The starting design is a 119-residue nanobody that sits along the strands and adjoining loops of its target, the gamma-butyrobetaine hydroxylase-like N-terminal domain-containing protein. All structures here are computed rather than measured, so every effect on binding should be read as a prediction.

Target sequence: MTTKHRPTEIHLHQKSRVLELVYDNGVRHKLPCEFLRVYSPSAEVTGHGPGQEVLQLGKEDVNINAIEPVGNYAVKLVFSDGHDTGIFDWNYLYRMGEDQDALWQKYLKRLADAGHQRKVN

Starting design: ELQLVESGGGLVQAGGSLTVSCAASGDVTHIVRMGWSRQAPGKERELVAEIINGGLKVYADTVKGRFTISRDNAKNTLYLQMNSLKPEDTAMYYCAATPRKRGRRKTHWGQGTQVTVSG

Residues are numbered sequentially along each chain, without an antibody numbering scheme. Binder Lys57 and Tyr59 in CDR2, with framework Asp61, pair backbone to backbone with target Thr8, Ile10 and Leu12. Binder Leu56 lies against target Pro7 through Ile10 and Trp90, while binder Lys64 forms a salt bridge with target Glu20. A second patch, target Ile67 to Gly71, meets binder Val32, Arg33, Asn53 and Arg105.

Trial 1 makes Ile52Leu in CDR2, where isoleucine only grazes target Ile67, Pro69 and Val75. As a result of this mutation, predicted affinity increases, and the variant becomes the running best. Leucine packs against target Pro69, although binder Asn53 loses its contacts with target Pro69 and Gly71. Moving the side-chain branch away from the backbone probably improves the fit to this nonpolar patch.

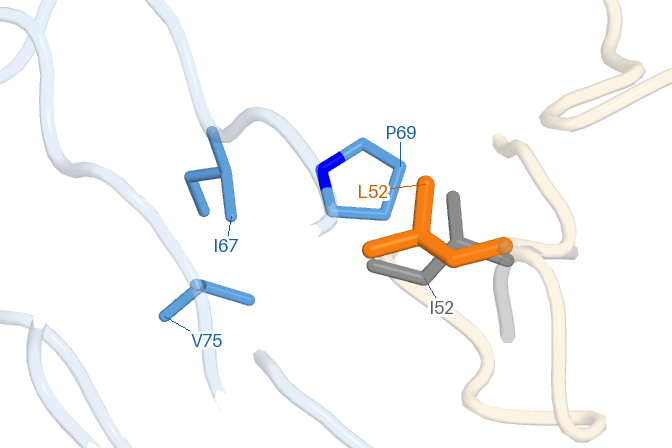
Ile52Leu beside target Ile67, Pro69 and Val75, with the old side chain gray, the new one orange and target residues blue. Throughout, dashed lines are the polar contacts of just the one model drawn; a bond that most other predictions lack is treated as absent in the text.

Trial 2 combines Val58Ile and Tyr59His in CDR2. The valine rests on target Ile10, and the tyrosine lies against target His11 while its backbone bonds to Ile10 and Leu12. If both mutations are made, predicted binding goes down sharply, and the running best stands. No reliable pose emerges, so new contacts cannot be described. Either change could disturb the strand pairing, and their effects cannot be separated.

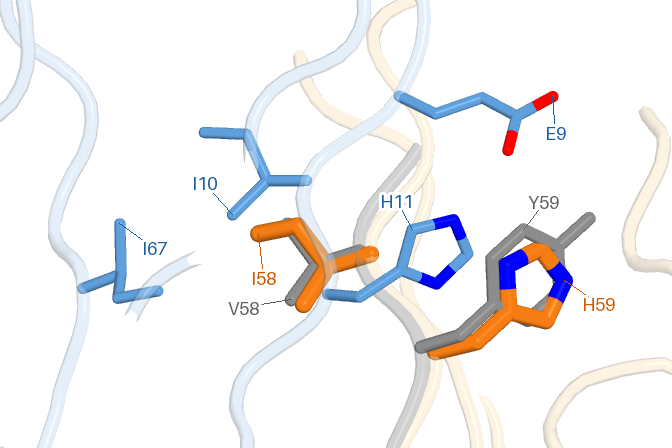
Val58Ile and Tyr59His with target Glu9, Ile10, His11 and Ile67.

In trial 3, Glu50Asp shortens a CDR2 side chain that just reaches target Ile67. With it introduced, computed affinity falls, and the mutation is dropped. Aspartate has no stable target contact, and hydrogen bonds disappear between binder Asn53 and target Asn72 and between binder Lys57 and target Thr8. Since the charge is unchanged, glutamate's extra length may help position the surrounding residues.

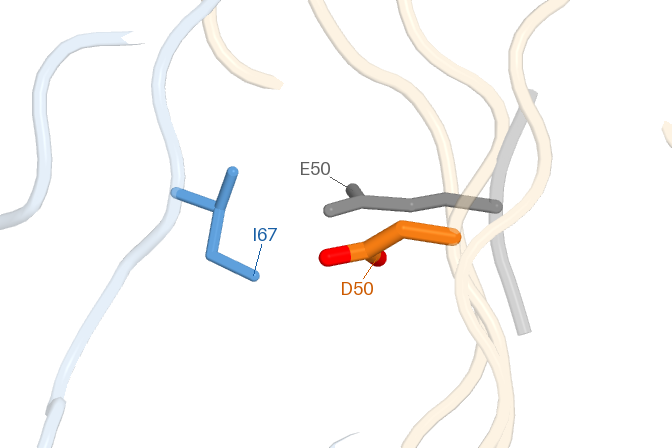
Glu50Asp with target Ile67.

Trial 4 makes Arg33Lys in CDR1. In the running best, this arginine hydrogen-bonds to the backbone of target Ile67. Applied to this binder, the mutation is predicted to be highly beneficial, and it is carried forward. Lysine keeps that bond and makes a salt bridge with target Glu68, as arginine did in the starting design. Binder Val58 gains contact with target Ile67, while binder Asn53 and Asp61 lose hydrogen bonds to target Asn72 and His13, respectively. The smaller charged group may serve the backbone and the carboxylate together more easily.

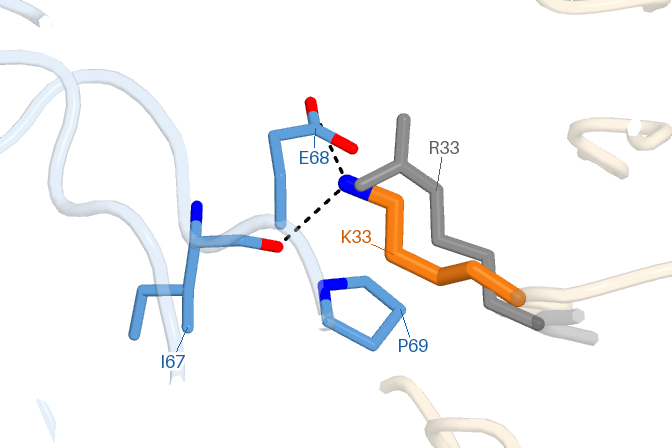
Arg33Lys with target Ile67, Glu68 and Pro69.

In trial 5, His30Gly removes a CDR1 side chain with no lasting target contact. Predicted binding after the mutation is about the same, so the running best is retained. Glycine makes no stable contact either, which suggests that this position contributes little to the interface.

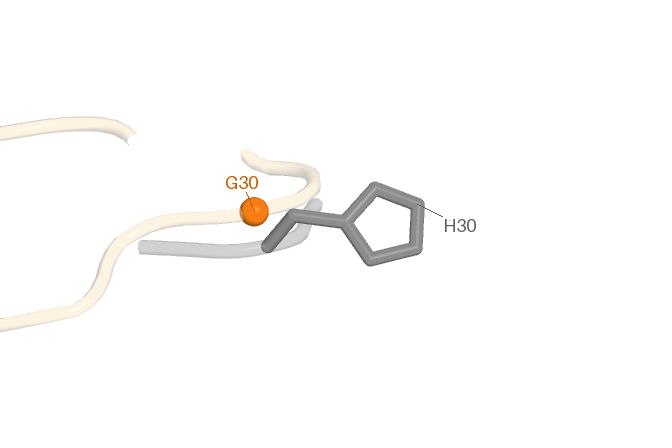
His30Gly, with no target residue near enough to be drawn.

Trial 6 makes Arg105Pro in CDR3, where arginine hydrogen-bonds to the backbone of target Pro69. As a result, modelled affinity roughly holds, and arginine stays. Proline does not engage the target consistently, so the lost bond seems to be worth little in this design.

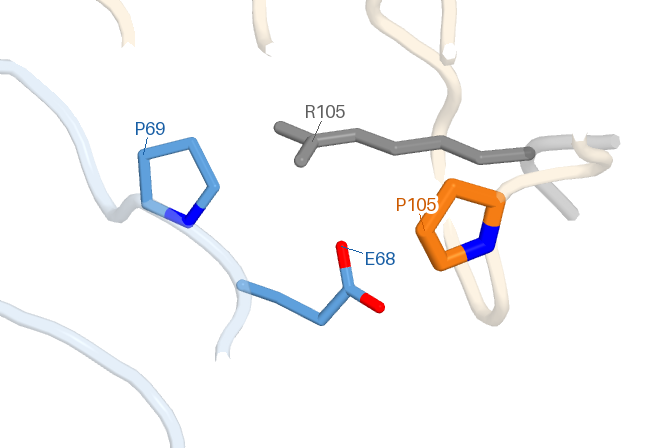
Arg105Pro with target Glu68 and Pro69.

Trial 7, Arg105Asn, replaces the same arginine, bonded to target Pro69, with a short, neutral amide. If this mutation is made, predicted binding stays about where it was, and the running best is unchanged. Asparagine also lacks a steady contact. Water may compensate for the missing hydrogen bond, which would explain why two such different replacements are tolerated.

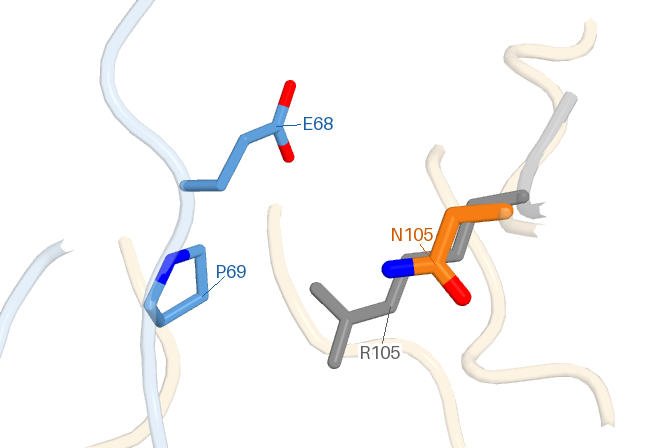
Arg105Asn with target Glu68 and Pro69.

Trial 8 pairs Gly54Ser in CDR2 with Arg100Glu in CDR3. The glycine brushes target Asn72, and the arginine has no regular partner on the target. With both introduced, predicted affinity rises, giving a new running best. Ser54 packs against target Asn72, while Glu100 has no steady contact. Binder Tyr59 also gains packing against target Glu9, and binder Arg105 against target Pro69. The added packing or the charge reversal could be responsible, and neither mutation can be credited alone.

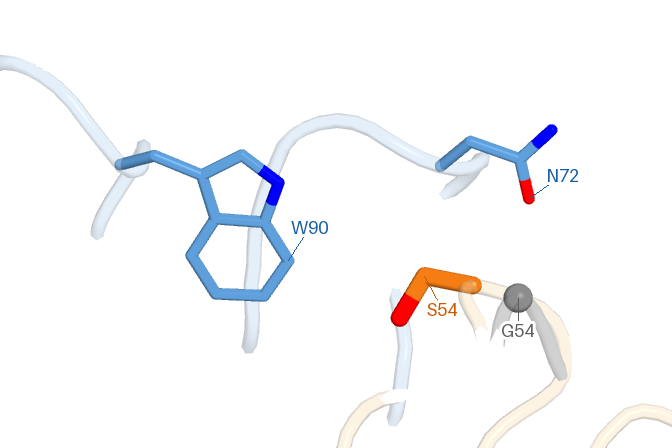
Gly54Ser with target Asn72 and Trp90.

Trial 9 combines Val28Thr, at a CDR1 position without stable target contact, and Ser54Gly, which removes the serine lying against target Asn72. Applied together, they are predicted to be roughly neutral for binding, and neither is kept. Thr28 finds no partner, Gly54 only skims Asn72, and binder Arg105 loses its packing against target Pro69. Unless Thr28 compensates, the serine seems dispensable, which hints at a role for Glu100 that direct contacts do not explain.

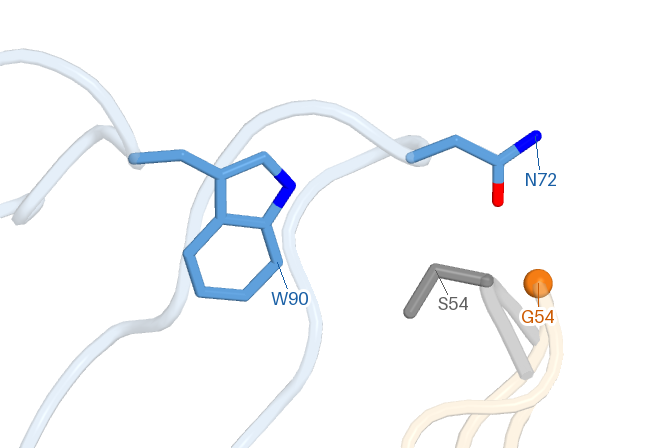
Ser54Gly with target Asn72 and Trp90.

Trial 10 makes Lys57Arg at a CDR2 residue whose backbone pairs with target Thr8 and Ile10. Computed binding after the exchange is essentially the same, and lysine remains. Arginine preserves the pairing, plausibly because these bonds belong to the main chain and the two long, positive side chains support it equally well.

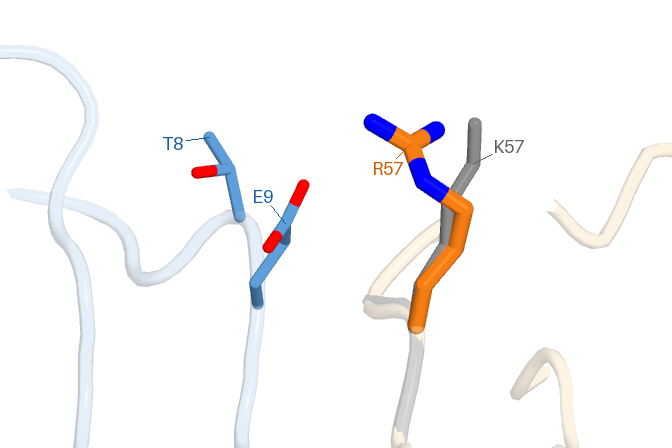
Lys57Arg with target Thr8 and Glu9.

In trial 11, Lys33Phe replaces the CDR1 lysine that bonds to the backbone of target Ile67 and pairs with Glu68. As a result, predicted affinity decreases greatly, and the mutation is rejected. Phenylalanine lies against target Glu68 and Pro69 but makes neither polar interaction. Binder Val32, Ser54 and Lys57 also lose their respective contacts with target Pro69, Asn72 and Thr8. The site appears to need a charged hydrogen-bond donor, and the ring may displace its neighbors as well.

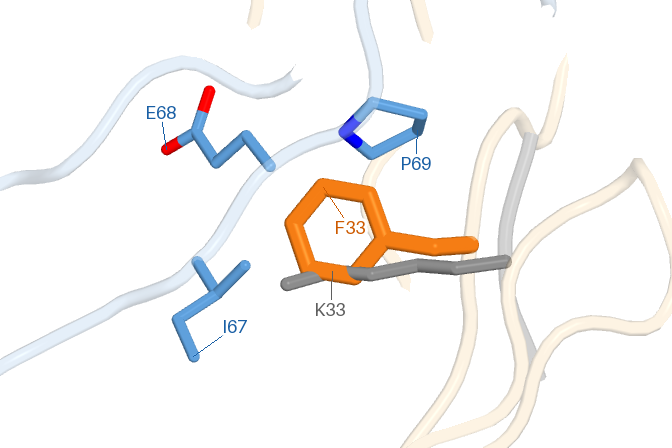
Lys33Phe with target Ile67, Glu68 and Pro69.

Trial 12 makes Tyr59Ala in CDR2, where the ring covers target Glu9 and His11 and the backbone pairs with Ile10 and Leu12. If this mutation is made, expected binding goes down, so tyrosine stays. Alanine keeps the backbone bonds but loses the packing. Binder Lys57 loses its bond to target Thr8, and binder Val58 and Arg105 no longer pack against target Leu12 and Pro69, respectively. The ring probably both buries surface and steadies the paired strands.

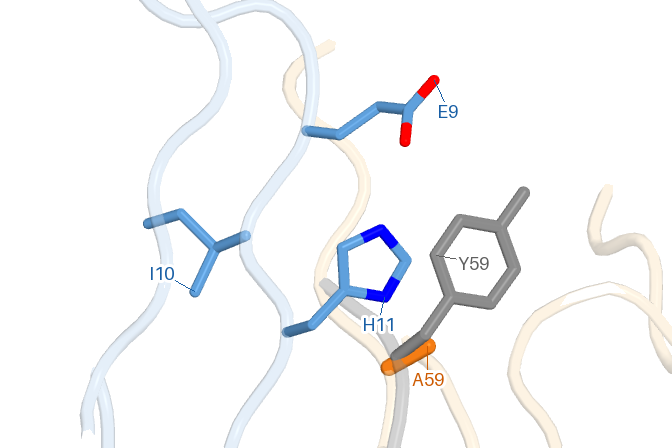
Tyr59Ala with target Glu9, Ile10 and His11.

In trial 13, Val32Phe enlarges a CDR1 side chain that rests on target Pro69. With it introduced, modelled affinity falls, and valine is retained. Despite its size, phenylalanine hardly contacts Pro69, and binder Arg105 stops packing there too. The ring is probably too large for the space that valine fills.

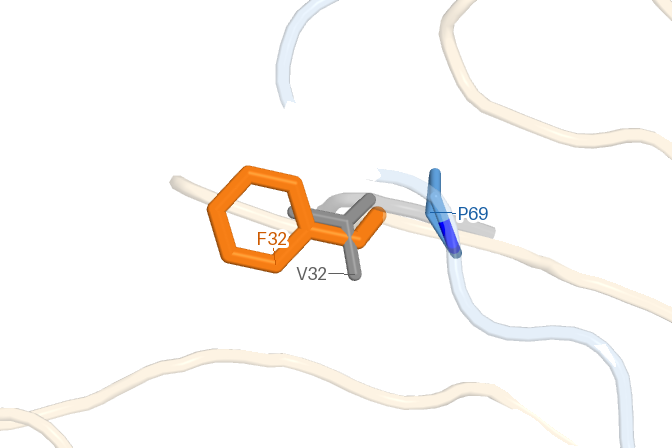
Val32Phe with target Pro69.

Trial 14 makes Leu52Lys in CDR2, where leucine sits against target Pro69. Applied to this binder, the mutation is predicted to be severely detrimental, and it is discarded. The variant cannot be placed on the target with confidence, leaving its contacts unknown. A likely cause is the cost of burying a charge near nonpolar target Ile67, Pro69 and Val75.

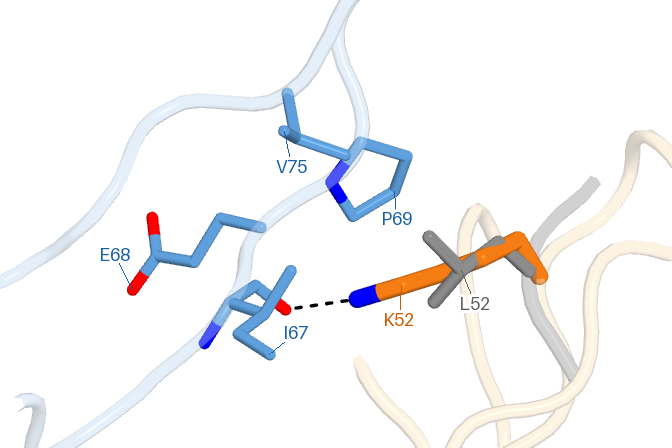
Leu52Lys with target Ile67, Glu68, Pro69 and Val75.

In trial 15, Lys101Arg alters a CDR3 residue with no persistent target contact. Predicted binding afterward is much the same, and the running best stands. Arginine has no stable contact either, and retaining the charge at such a position presumably changes little for the target.

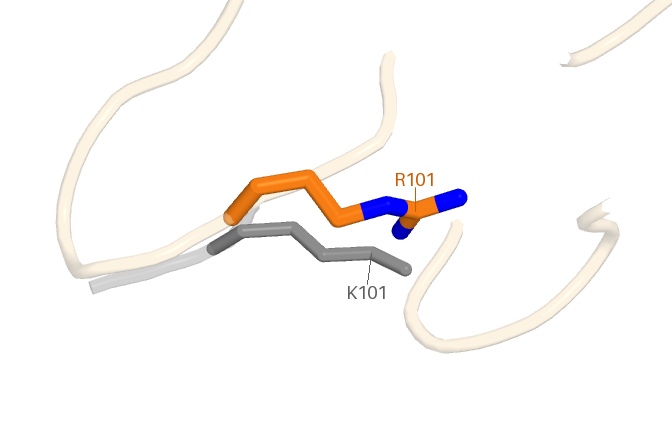
Lys101Arg, with no target residue near enough to be drawn.

Trial 16, Leu52Met, returns to the CDR2 leucine on target Pro69. As a result of this mutation, computed affinity approximately holds, and leucine stays. Methionine spreads across target Ile67, Pro69 and Val75, while binder Val58 loses contact with target Leu12. A flexible nonpolar chain seems to fit as well as leucine, with no net gain from its broader contact.

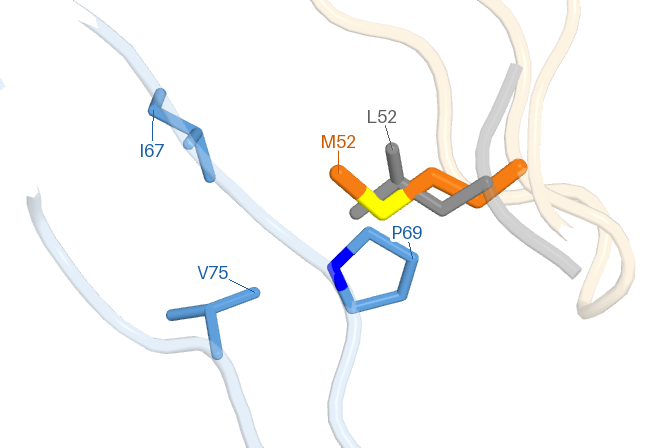
Leu52Met with target Ile67, Pro69 and Val75.

Trial 17 combines Glu50Ile in CDR2 and Arg105Phe in CDR3. The glutamate grazes target Ile67, while the arginine now forms a salt bridge with target Glu68 and both packs against and hydrogen-bonds to Pro69. If both mutations are made, predicted binding goes down steeply, and neither is kept. Ile50 still only grazes Ile67, and Phe105 merely rests on Glu68. Binder Ser54, Lys57 and Val58 lose their respective contacts with target Asn72, Thr8 and Leu12. The earlier sensitivity of position 50 makes it a plausible cause, but Arg105 is more engaged than when its replacement was tolerated, so either mutation may contribute.

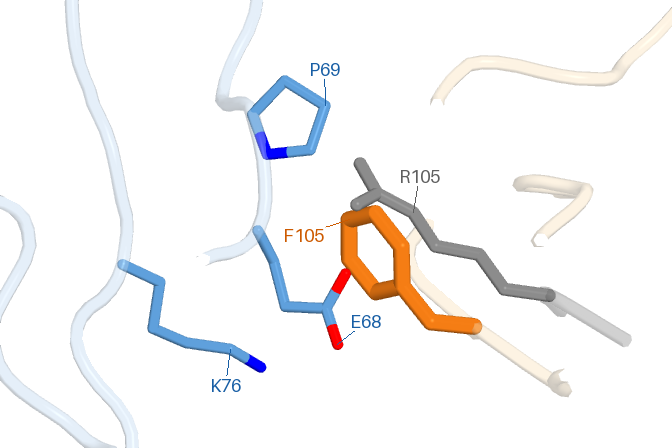
Arg105Phe with target Glu68, Pro69 and Lys76.

The best design overall is that of trial 8, carrying Arg33Lys, Ile52Leu, Gly54Ser and Arg100Glu. It is predicted to bind far better than the starting design, and its interface is modelled with confidence.

Final design: ELQLVESGGGLVQAGGSLTVSCAASGDVTHIVKMGWSRQAPGKERELVAEILNSGLKVYADTVKGRFTISRDNAKNTLYLQMNSLKPEDTAMYYCAATPEKRGRRKTHWGQGTQVTVSG

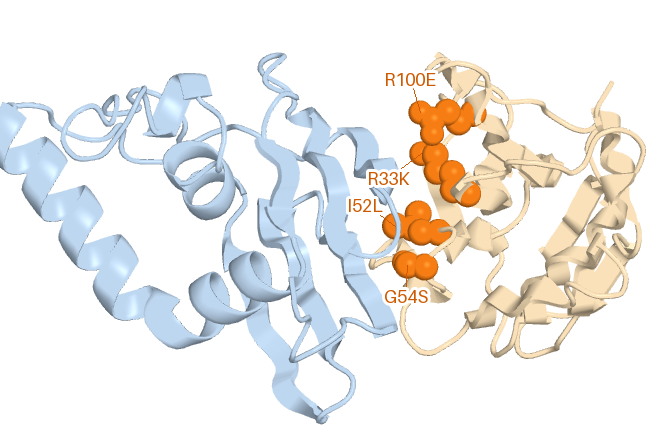
The whole final complex, with the target pale blue, the binder pale orange and side chains that differ from the start as orange spheres.

The predictions favor a binder that holds two patches of this target together. Along target Thr8 to Leu12, they favor backbone pairing through binder positions 57, 59 and 61, with lysine or arginine at 57 and tyrosine at 59. Binder Leu56 and Val58 supply nonpolar packing and Lys64 a salt bridge, although none is tested alone. Around target Ile67 to Pro69, they favor a compact valine at binder position 32, lysine at 33 to meet target Glu68, and leucine or methionine at 52. Glutamate is best kept at 50 despite its slight contact, and Ser54 and Glu100 are supported as a pair. Binder positions 30 and 101 appear tolerant, as does 105 in the design where it is changed alone. The changes to avoid are aromatic bulk at 32 or 33, a positive charge at 52, a shorter acid at 50 and loss of the tyrosine ring at 59.